# Designing a minibinder for the major pilin PefA

A lone tryptophan, the only one in this sequence of the major pilin PefA from Enterobacterales, sits among the hydrophobic side chains of the binding site. A 65-residue minibinder lays its first strand across this patch, pairing with a target strand on either side, while its helix rests alongside.

Target sequence: MKKSIIASIIALGVLGGTAHAANEVTFLGSVSATTCDLTTSVNGAAQPNQVVQLGTVQANQPGNFVDFAMKPVDPNAQGCANLAQKTATVSWASAALDGEGFGATSGTATDAKVLVESVNSKNPGAVNANASTVDFEGAKLTTDGLQFKAKLKGGATEGDFKSVASFAVTYK

Starting binder: QLINFNILLFAADKDGKITEEELEKALENIKKLAKKIMKENGLKEIYYRVTYDGDNFKITKIRLQ

The predicted pose of the binder on its target:
């Protein structure tokens, strides 16, 4: 086992400018980290490109919910160990997050919105600017994943819709 | 401590791709979120990286000062 580099943090200045072929960055230092690296699956299928396609909706109409979940890339990674007894907190951020959900960050459907709900959280409900953190039992992470659902709520203006969001999961 | 942030795109379009401008905004929001997490957890500094489309962006150090 790579026990001598357990929870390695790689702190590197820009090296070569491309990270595609080398997700691994080598450095010297005292920084180490454990994290449970997550990926998103949509309707039970892994999405390596981290996209949730919501489908087309009519003006001022909601679409159907699309299920998505955050799951470990490698549930046996050291950063995922012993999380079952902890609370996993998903913290959401977006420039377009408001009191209802995630507004458009680009696209011509500028008044459409994504409505997101947590599903298997401790308190299932909407994700919005007033409830941007969601707590899960840590055991969910390695079983069903941290489950959400999202739907597009159409606005008056139709067209392409995109909303980019960021999240982190922390454990207590 | 290394915290891994993720970028997720909700889309109703043909391509499902983030623009460079959206990516820059997402990275600013990650920095804000990182600072909030640091305060909530009593951390004075972290290292963080961002993962999108399977790619890892460079690791950035943040201190609360």
């Amino acid at each position: 086992m790579k026990k001598s580099i357990i929870a390695s943090i790689i702190a590197l200045g820009v090296l070569g400018g491309t990270a595609h072929a080398a997700n691994e960055v080598t450095f010297l230092g005292s920084v180490s980290a454990t994290t449970c690296d997550l990926t998103t699956s949509v309707n039970g299928a892994a999405q390596p490109n981290q996209v949730v396609q919501l489908g087309t909706v009519q003006a001022n109409q909601p679409g159907n919910f699309v299920d998505f979940a955050m799951k470990p890339v490698d549930p046996n990674a050291q950063g995922c160990a012993n999380l079952a007894q902890k609370t996993a907190t998903v913290s959401w951020a977006s420039a377009a997050l408001d009191g209802e959900g995630f507004g458009a960050t680009s696209g011509t459907a500028t008044d459409a919105k994504v409505l997101v709900e947590s599903v298997n959280s401790k308190n299932p409900g909407a994700v919005n600017a007033n409830a941007s953190t969601v707590d899960f039992e840590g055991a969910k992470l390695t079983t069903d994943g941290l489950q959400f659902k999202a739907k597009l709520k159409g606005g008056a203006t139709e067209g392409d819709f995109k909303s980019v969001a960021s999240f982190a999961v922390t454990y207590k | 401590q290394l915290i891994n942030f993720n970028i997720l795109l909700f889309a109703a379009d043909k391509d499902g791709k983030i623009t460079e401008e959206e990516l820059e905004k997402a990275l600013e929001n990650i920095k804000k979120l990182a600072k909030k997490i640091m305060k909530e957890n009593g951390l004075k500094e972290i290292y963080y990286r961002v993962t999108y489309d399977g790619d890892n962006f460079k690791i950035t150090k943040i201190r609360l000062q």

All structures and binding effects here are computed predictions, not experimental measurements. Each mutant is built from and compared with the reference, the best design so far. Replacements always refer to the binder.

## N6L, L9F and Y47R

Together, N6L, L9F and Y47R are predicted to be deleterious. In the binder's first strand, Leu6 adds contact with target Leu38 and Thr39, but Phe9 loses target Lys162. In its second strand, Arg47 gives up the tyrosine's contact with target Val31. The binder also shifts, obscuring the cause, and the starting design remains the reference.

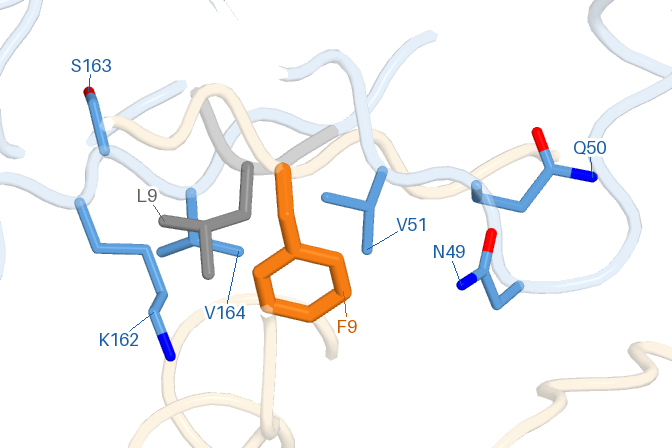
L9F near target Val51, Lys162 and Val164, with the old side chain gray, the new one orange and target residues blue. Only one of the repeated predictions is pictured each time, with dashes for its possible hydrogen bonds; the description keeps to bonds found in a majority of the models.

## L2N, N4Y and T51D

With L2N, N4Y and T51D, the design is more likely to bind, by the model, and becomes the reference. Binder Tyr4 trades a hydrogen bond to target Asp37 for broad packing that includes target Leu38, Phe167 and Val169, plus backbone pairing with the last. Binder Asn2 hydrogen-bonds to the backbone of target Cys36 and Gly79, which leucine's side chain cannot do. Binder Asp51 hardly reaches PefA, so the other two probably matter more, though neither is tested alone.

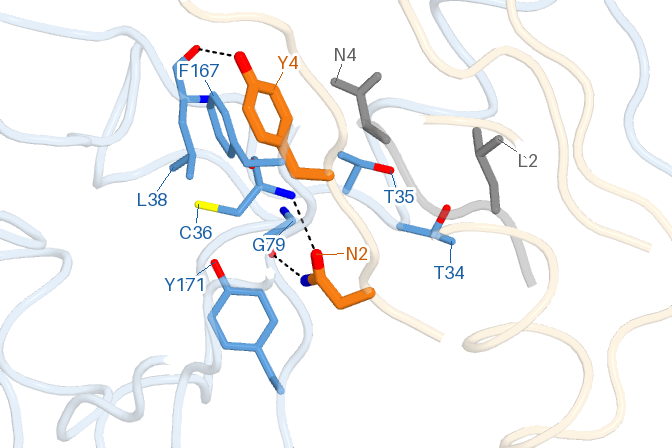
N4Y and L2N among target Cys36, Leu38, Gly79, Phe167 and Tyr171.

## L9S, K44M and Y47H

The combination of L9S, K44M and Y47H is predicted to be neutral and is not kept. Binder Ser9 loses target Lys162 but retains its backbone bonds to target Gln50 and Val52, suggesting that this pairing needs no large side chain. Binder Met44 loses a backbone bond to target Leu12, while binder His47 gains contact with target Leu28.

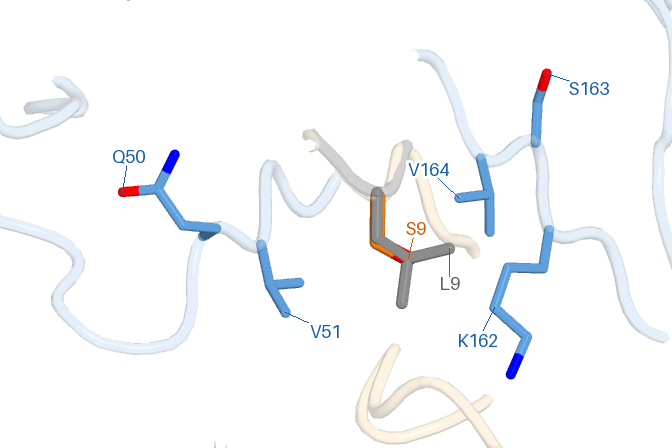
L9S beside target Gln50, Val51 and Lys162.

## K61P and I62E

K61P and I62E are predicted to be beneficial as a pair, and both carry forward. In the binder's third strand, Pro61 gives up the lysine's hydrogen bond to target Thr35, while Glu62 gains backbone pairing with target Ala33. Binder Lys58 also forms a salt bridge with target Asp37, so the gain may reflect a better-seated strand.

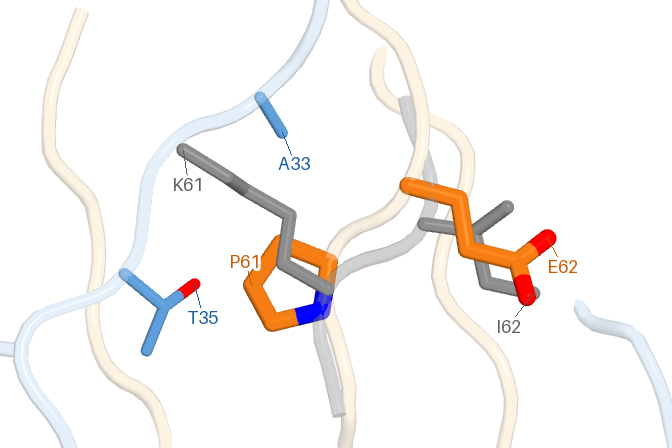
I62E and K61P near target Ala33 and Thr35, with the old binder laid onto the new pose.

## Q1E, L9R, I37V and K58E

The model makes the Q1E, L9R, I37V and K58E mutant far less likely to bind. Reversing the charge at binder position 58 removes the salt bridge to target Asp37. Binder Arg9 no longer rests against target Lys162, perhaps because both are positive, and binder Glu1 loses backbone pairing with target Thr34.

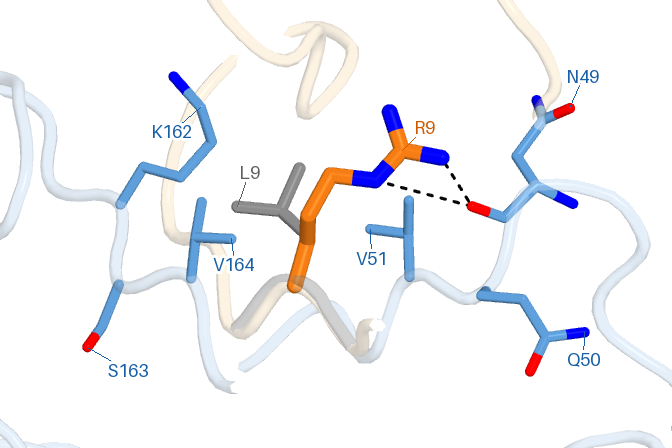
L9R near target Asn49, Val51 and Lys162.

## Q1F, F10W, K14R and K35D

Combining Q1F, F10W, K14R and K35D is predicted to be deleterious. Binder Phe10 fills a hydrophobic pocket that includes target Val52, Phe68, Trp92 and Val116. Tryptophan reaches more of the lining but may crowd it, as binder Leu8 loses target Val52. Binder Arg14 gains a salt bridge to target Asp160, yet approaches the like charge of target Lys162.

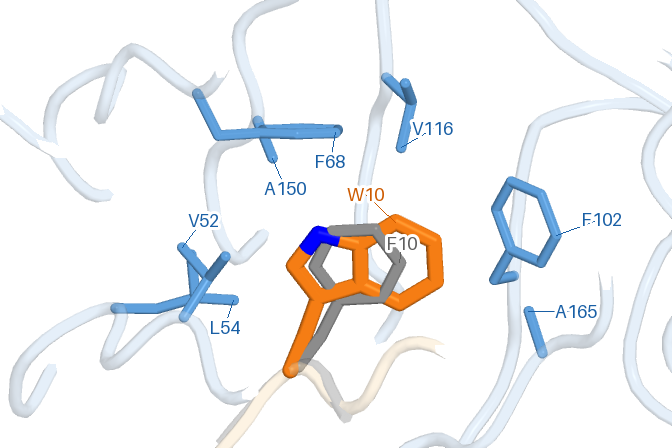
F10W among target Val52, Leu54, Phe68 and Phe102.

## L9E and R49K

L9E with R49K leaves the design less likely to bind, by the model. Binder Glu9 forms a salt bridge with target Lys162 but stops packing against target Val51, while position 49 of the binder stays marginal. The new charge pair may not repay the lost hydrophobic contact.

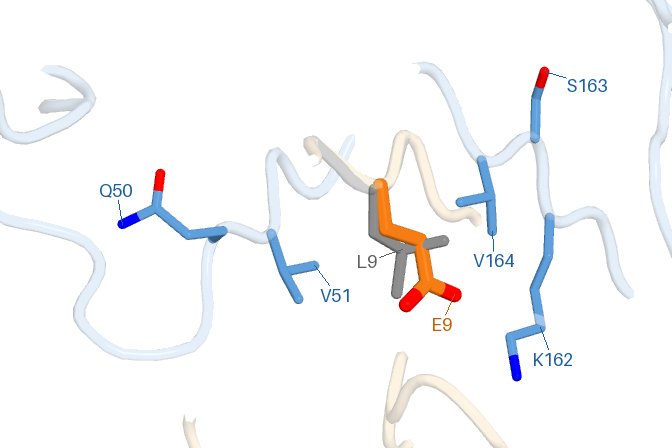
L9E beside target Val51 and Lys162.

## N6Q, A11Y, E20I and E62T

A strongly deleterious effect is predicted for N6Q, A11Y, E20I and E62T. Binder Tyr11 adds packing along target Val51 to Gln53, but the binder moves, and its Thr62 pairs with target Ser32 instead of Ala33. The bulky ring or the altered pairing could be responsible; the contacts do not settle it.

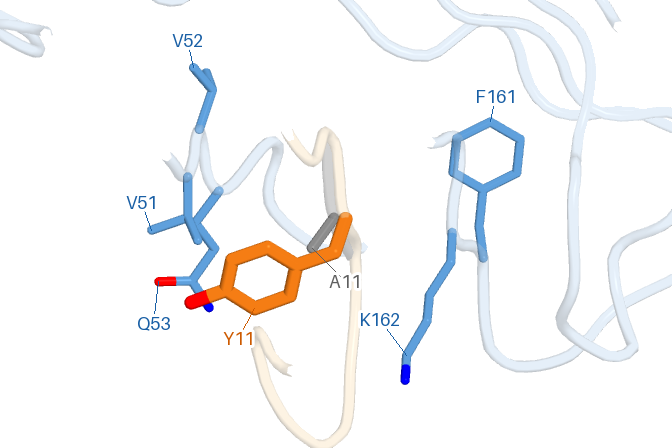
A11Y alongside target Val51, Val52 and Gln53.

## Y4V, L33K and K58Y

Y4V, L33K and K58Y make binding far less likely, by the model. Of the tyrosine's packing partners, binder Val4 keeps only target Leu38. On the binder's helix, Leu33 spans a patch including target Ser91, Ala93 and Ala168, whereas charged lysine keeps only Ala93. The salt bridge to target Asp37 also disappears, so each replacement plausibly contributes.

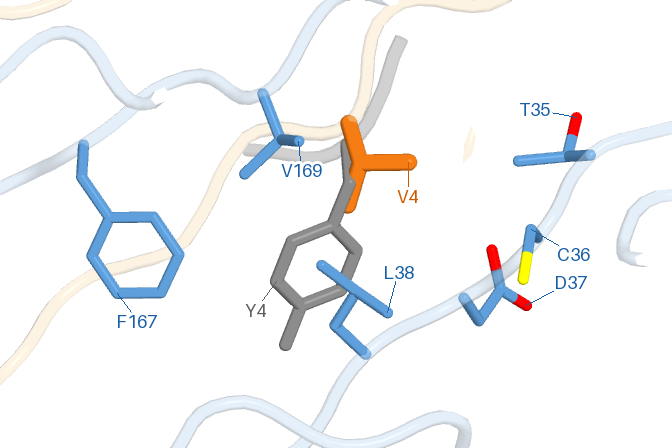
Y4V near target Leu38, Phe167 and Val169.

## F5L, I18V and I30A

The prediction for F5L, I18V and I30A is deleterious. Binder Leu5 still meets target Ala168, and binder Val18 gains target Val164, but Ala30 on the binder's helix only grazes target Ser166. The pose changes, perhaps because smaller side chains support the strand and helix less firmly.

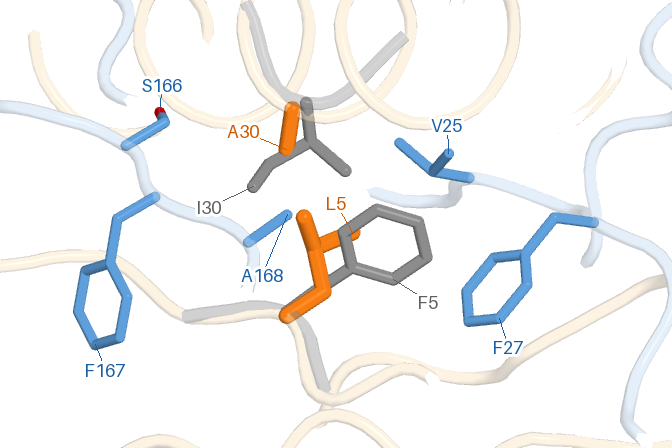
F5L and I30A near target Ser166, Phe167 and Ala168.

## E20V and L33V

By the model, a design carrying E20V and L33V is less likely to bind. Binder position 20 has no lasting contact with PefA in either form, which points toward position 33. Valine there is hydrophobic but apparently too short, only brushing target Ser91, Ala93 and Ala168, which leucine covers.

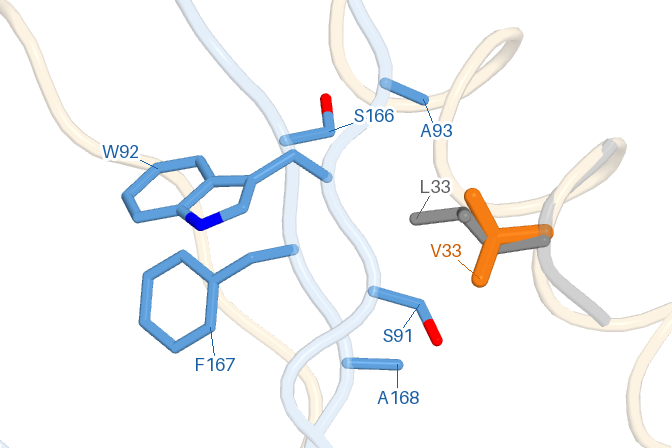
L33V facing target Ser91, Ala93 and Ala168.

## N2L, L8E, E22A and I30L

N2L, L8E, E22A and I30L are predicted to be strongly deleterious. No reliable complex emerges, so only the old contacts offer clues. Binder Leu8 nestles against target Val52, Phe68 and Trp92, where burying a glutamate should be costly. The mutant also removes the hydrogen-bonding side chains of binder Asn2 and Glu22.

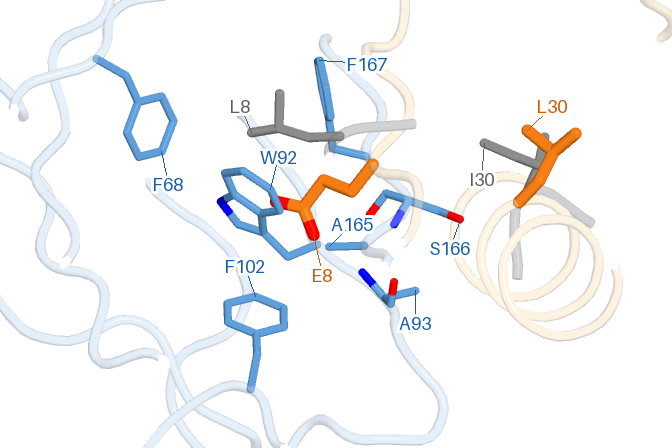
L8E and I30L laid onto the earlier design's pose, near target Phe68, Trp92 and Ser166.

## I3T and K31Y

Pairing I3T with K31Y is predicted to be deleterious. Binder Thr3 still contacts target Thr170 but loses backbone hydrogen bonds to target Thr34 and Thr35, suggesting a looser N-terminus. On the binder's helix, Tyr31 does not preserve the lysine's packing against target Ile10.

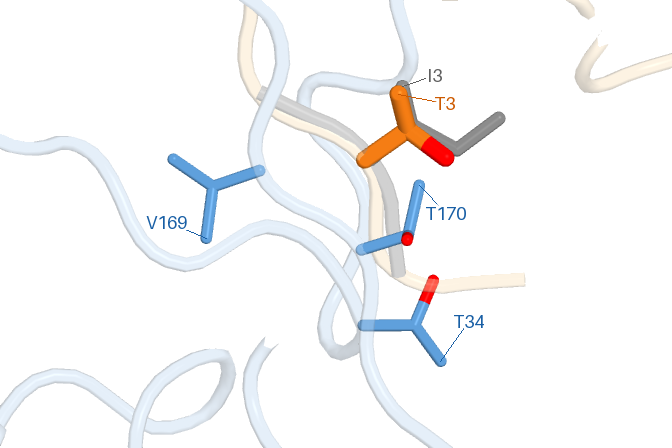
I3T beside target Thr34, Val169 and Thr170.

## F10Y, E22N and E62N

Binding is far less likely with F10Y, E22N and E62N, by the model, which cannot place this mutant with confidence. In the old pose, binder Tyr10 would carry a hydroxyl into the hydrophobic pocket, and binder Asn22 could not form the salt bridge to target Lys162. Either might explain the result.

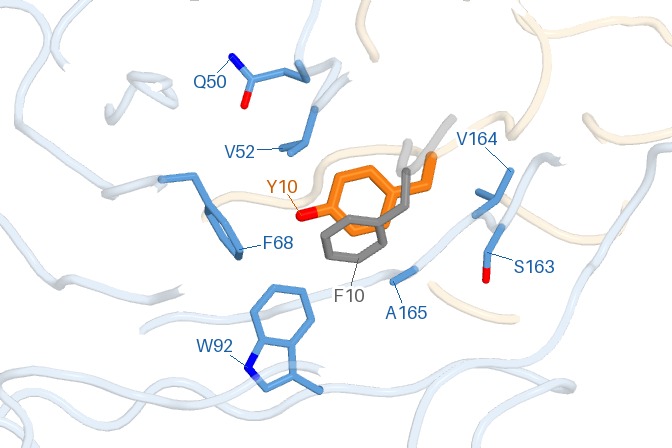
F10Y laid onto the earlier design's pose, among target Val52, Phe68 and Trp92.

## Q1N and N6Q

Q1N and N6Q together are predicted to be deleterious. Binder Gln6 keeps the asparagine's contacts with target Gln50 and Phe167, while binder Asn1 loses backbone pairing with target Thr34. These modest differences do not clearly explain the outcome.

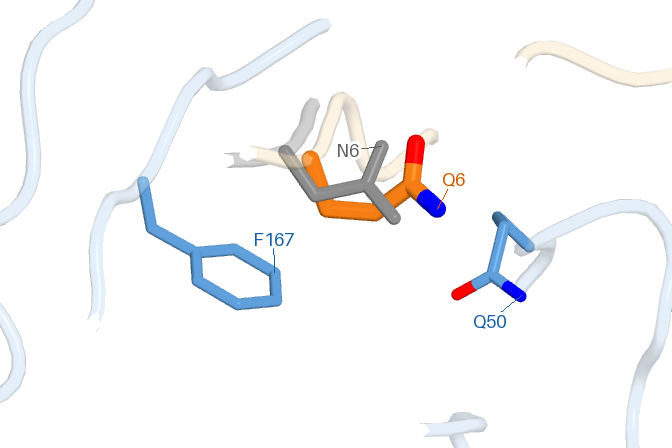
N6Q beside target Gln50 and Phe167.

## N2Q, Y4P and Y47R

For N2Q, Y4P and Y47R, the predicted effect is strongly deleterious. The longer Gln2 of the binder loses the hydrogen bonds to target Cys36 and Gly79. Binder Pro4 still pairs with target Val169 but gives up much of the tyrosine's packing, including target Phe167. The binder shifts, probably because its N-terminal anchor is weakened.

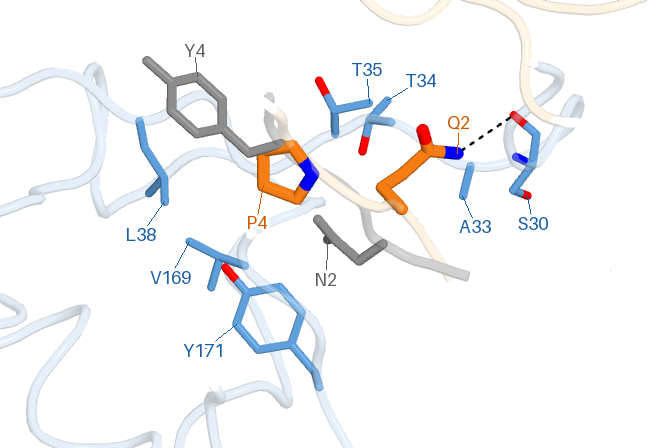
Y4P and N2Q near target Thr35, Leu38, Val169 and Tyr171.

## L8I, L9F, F10Y and K31R

The mutant with L8I, L9F, F10Y and K31R is much less likely to bind, by the model. Backbone pairing survives at binder positions 8 to 10, but Ile8 loses target Thr40 and Gln50, and binder Tyr10 loses target Trp92. Altered branching and an added hydroxyl may both fit the pocket poorly.

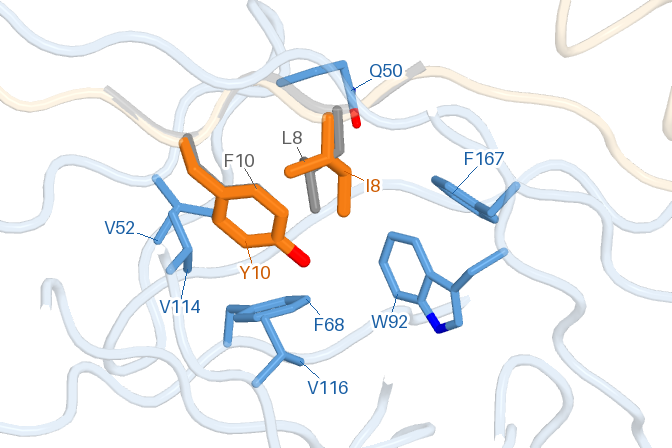
F10Y and L8I among target Val52, Phe68, Trp92 and Val116.

## G16E, E22D, N29D and Y47R

G16E, E22D, N29D and Y47R are predicted to be beneficial, and all enter the reference. Glu16 in the binder's loop now lies against target Lys162, whose salt bridge persists with binder Asp22. Binder Asp29 adds a hydrogen bond to the backbone of target Ala95, and binder Arg47 meets target Ile10. Extra negative charge near the lysine may help, but no replacement is isolated.

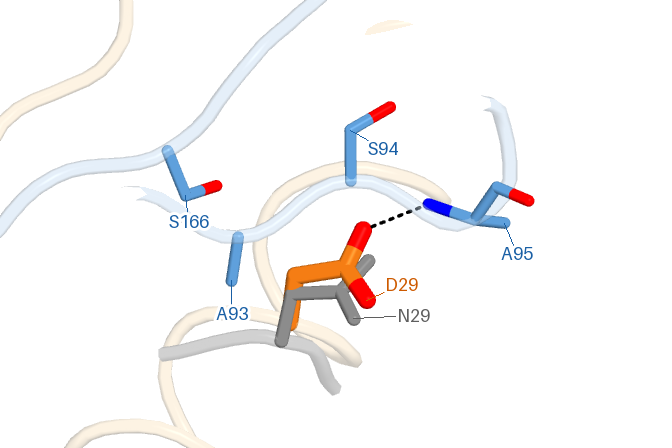
N29D beside target Ala93, Ser94 and Ala95.

## What PefA wants from a binder

The best design combines L2N, N4Y, G16E, E22D, N29D, Y47R, T51D, K61P and I62E. By the model, it is far more likely to bind than the starting design, and its interface is predicted with confidence.

Final binder: QNIYFNILLFAADKDEKITEEDLEKALEDIKKLAKKIMKENGLKEIRYRVDYDGDNFKITPERLQ

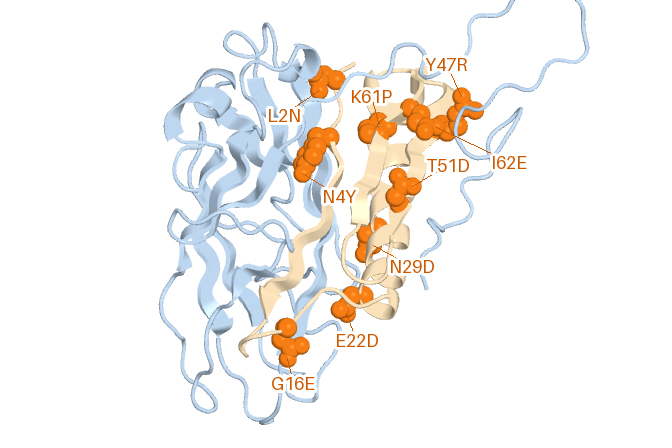
The whole final complex, with PefA pale blue, the binder pale orange and side chains that differ from the start as orange spheres.

The predictions favor a binder strand that pairs with target Gln50 to Leu54 on one side and Ser163 to Val169 on the other, placing binder Leu8 and Phe10 in the hydrophobic pocket around target Phe68 and Trp92. Near the binder's N-terminus, they favor a short hydrogen-bonding side chain, Asn2, and a broad aromatic one, Tyr4. Binder Leu33 supplies hydrophobic reach from the helix, acidic residues at binder positions 16 and 22 complement target Lys162, and binder Lys58 complements target Asp37. Backbone pairing at binder position 62 appears to secure the third strand.

Because every mutant combines replacements, preferences at single positions remain inferences. The predictions nevertheless argue against charge, hydroxyls or extra bulk in the pocket, smaller side chains at binder positions 4 and 33, charged or aromatic ones at position 9, and the loss of either salt bridge.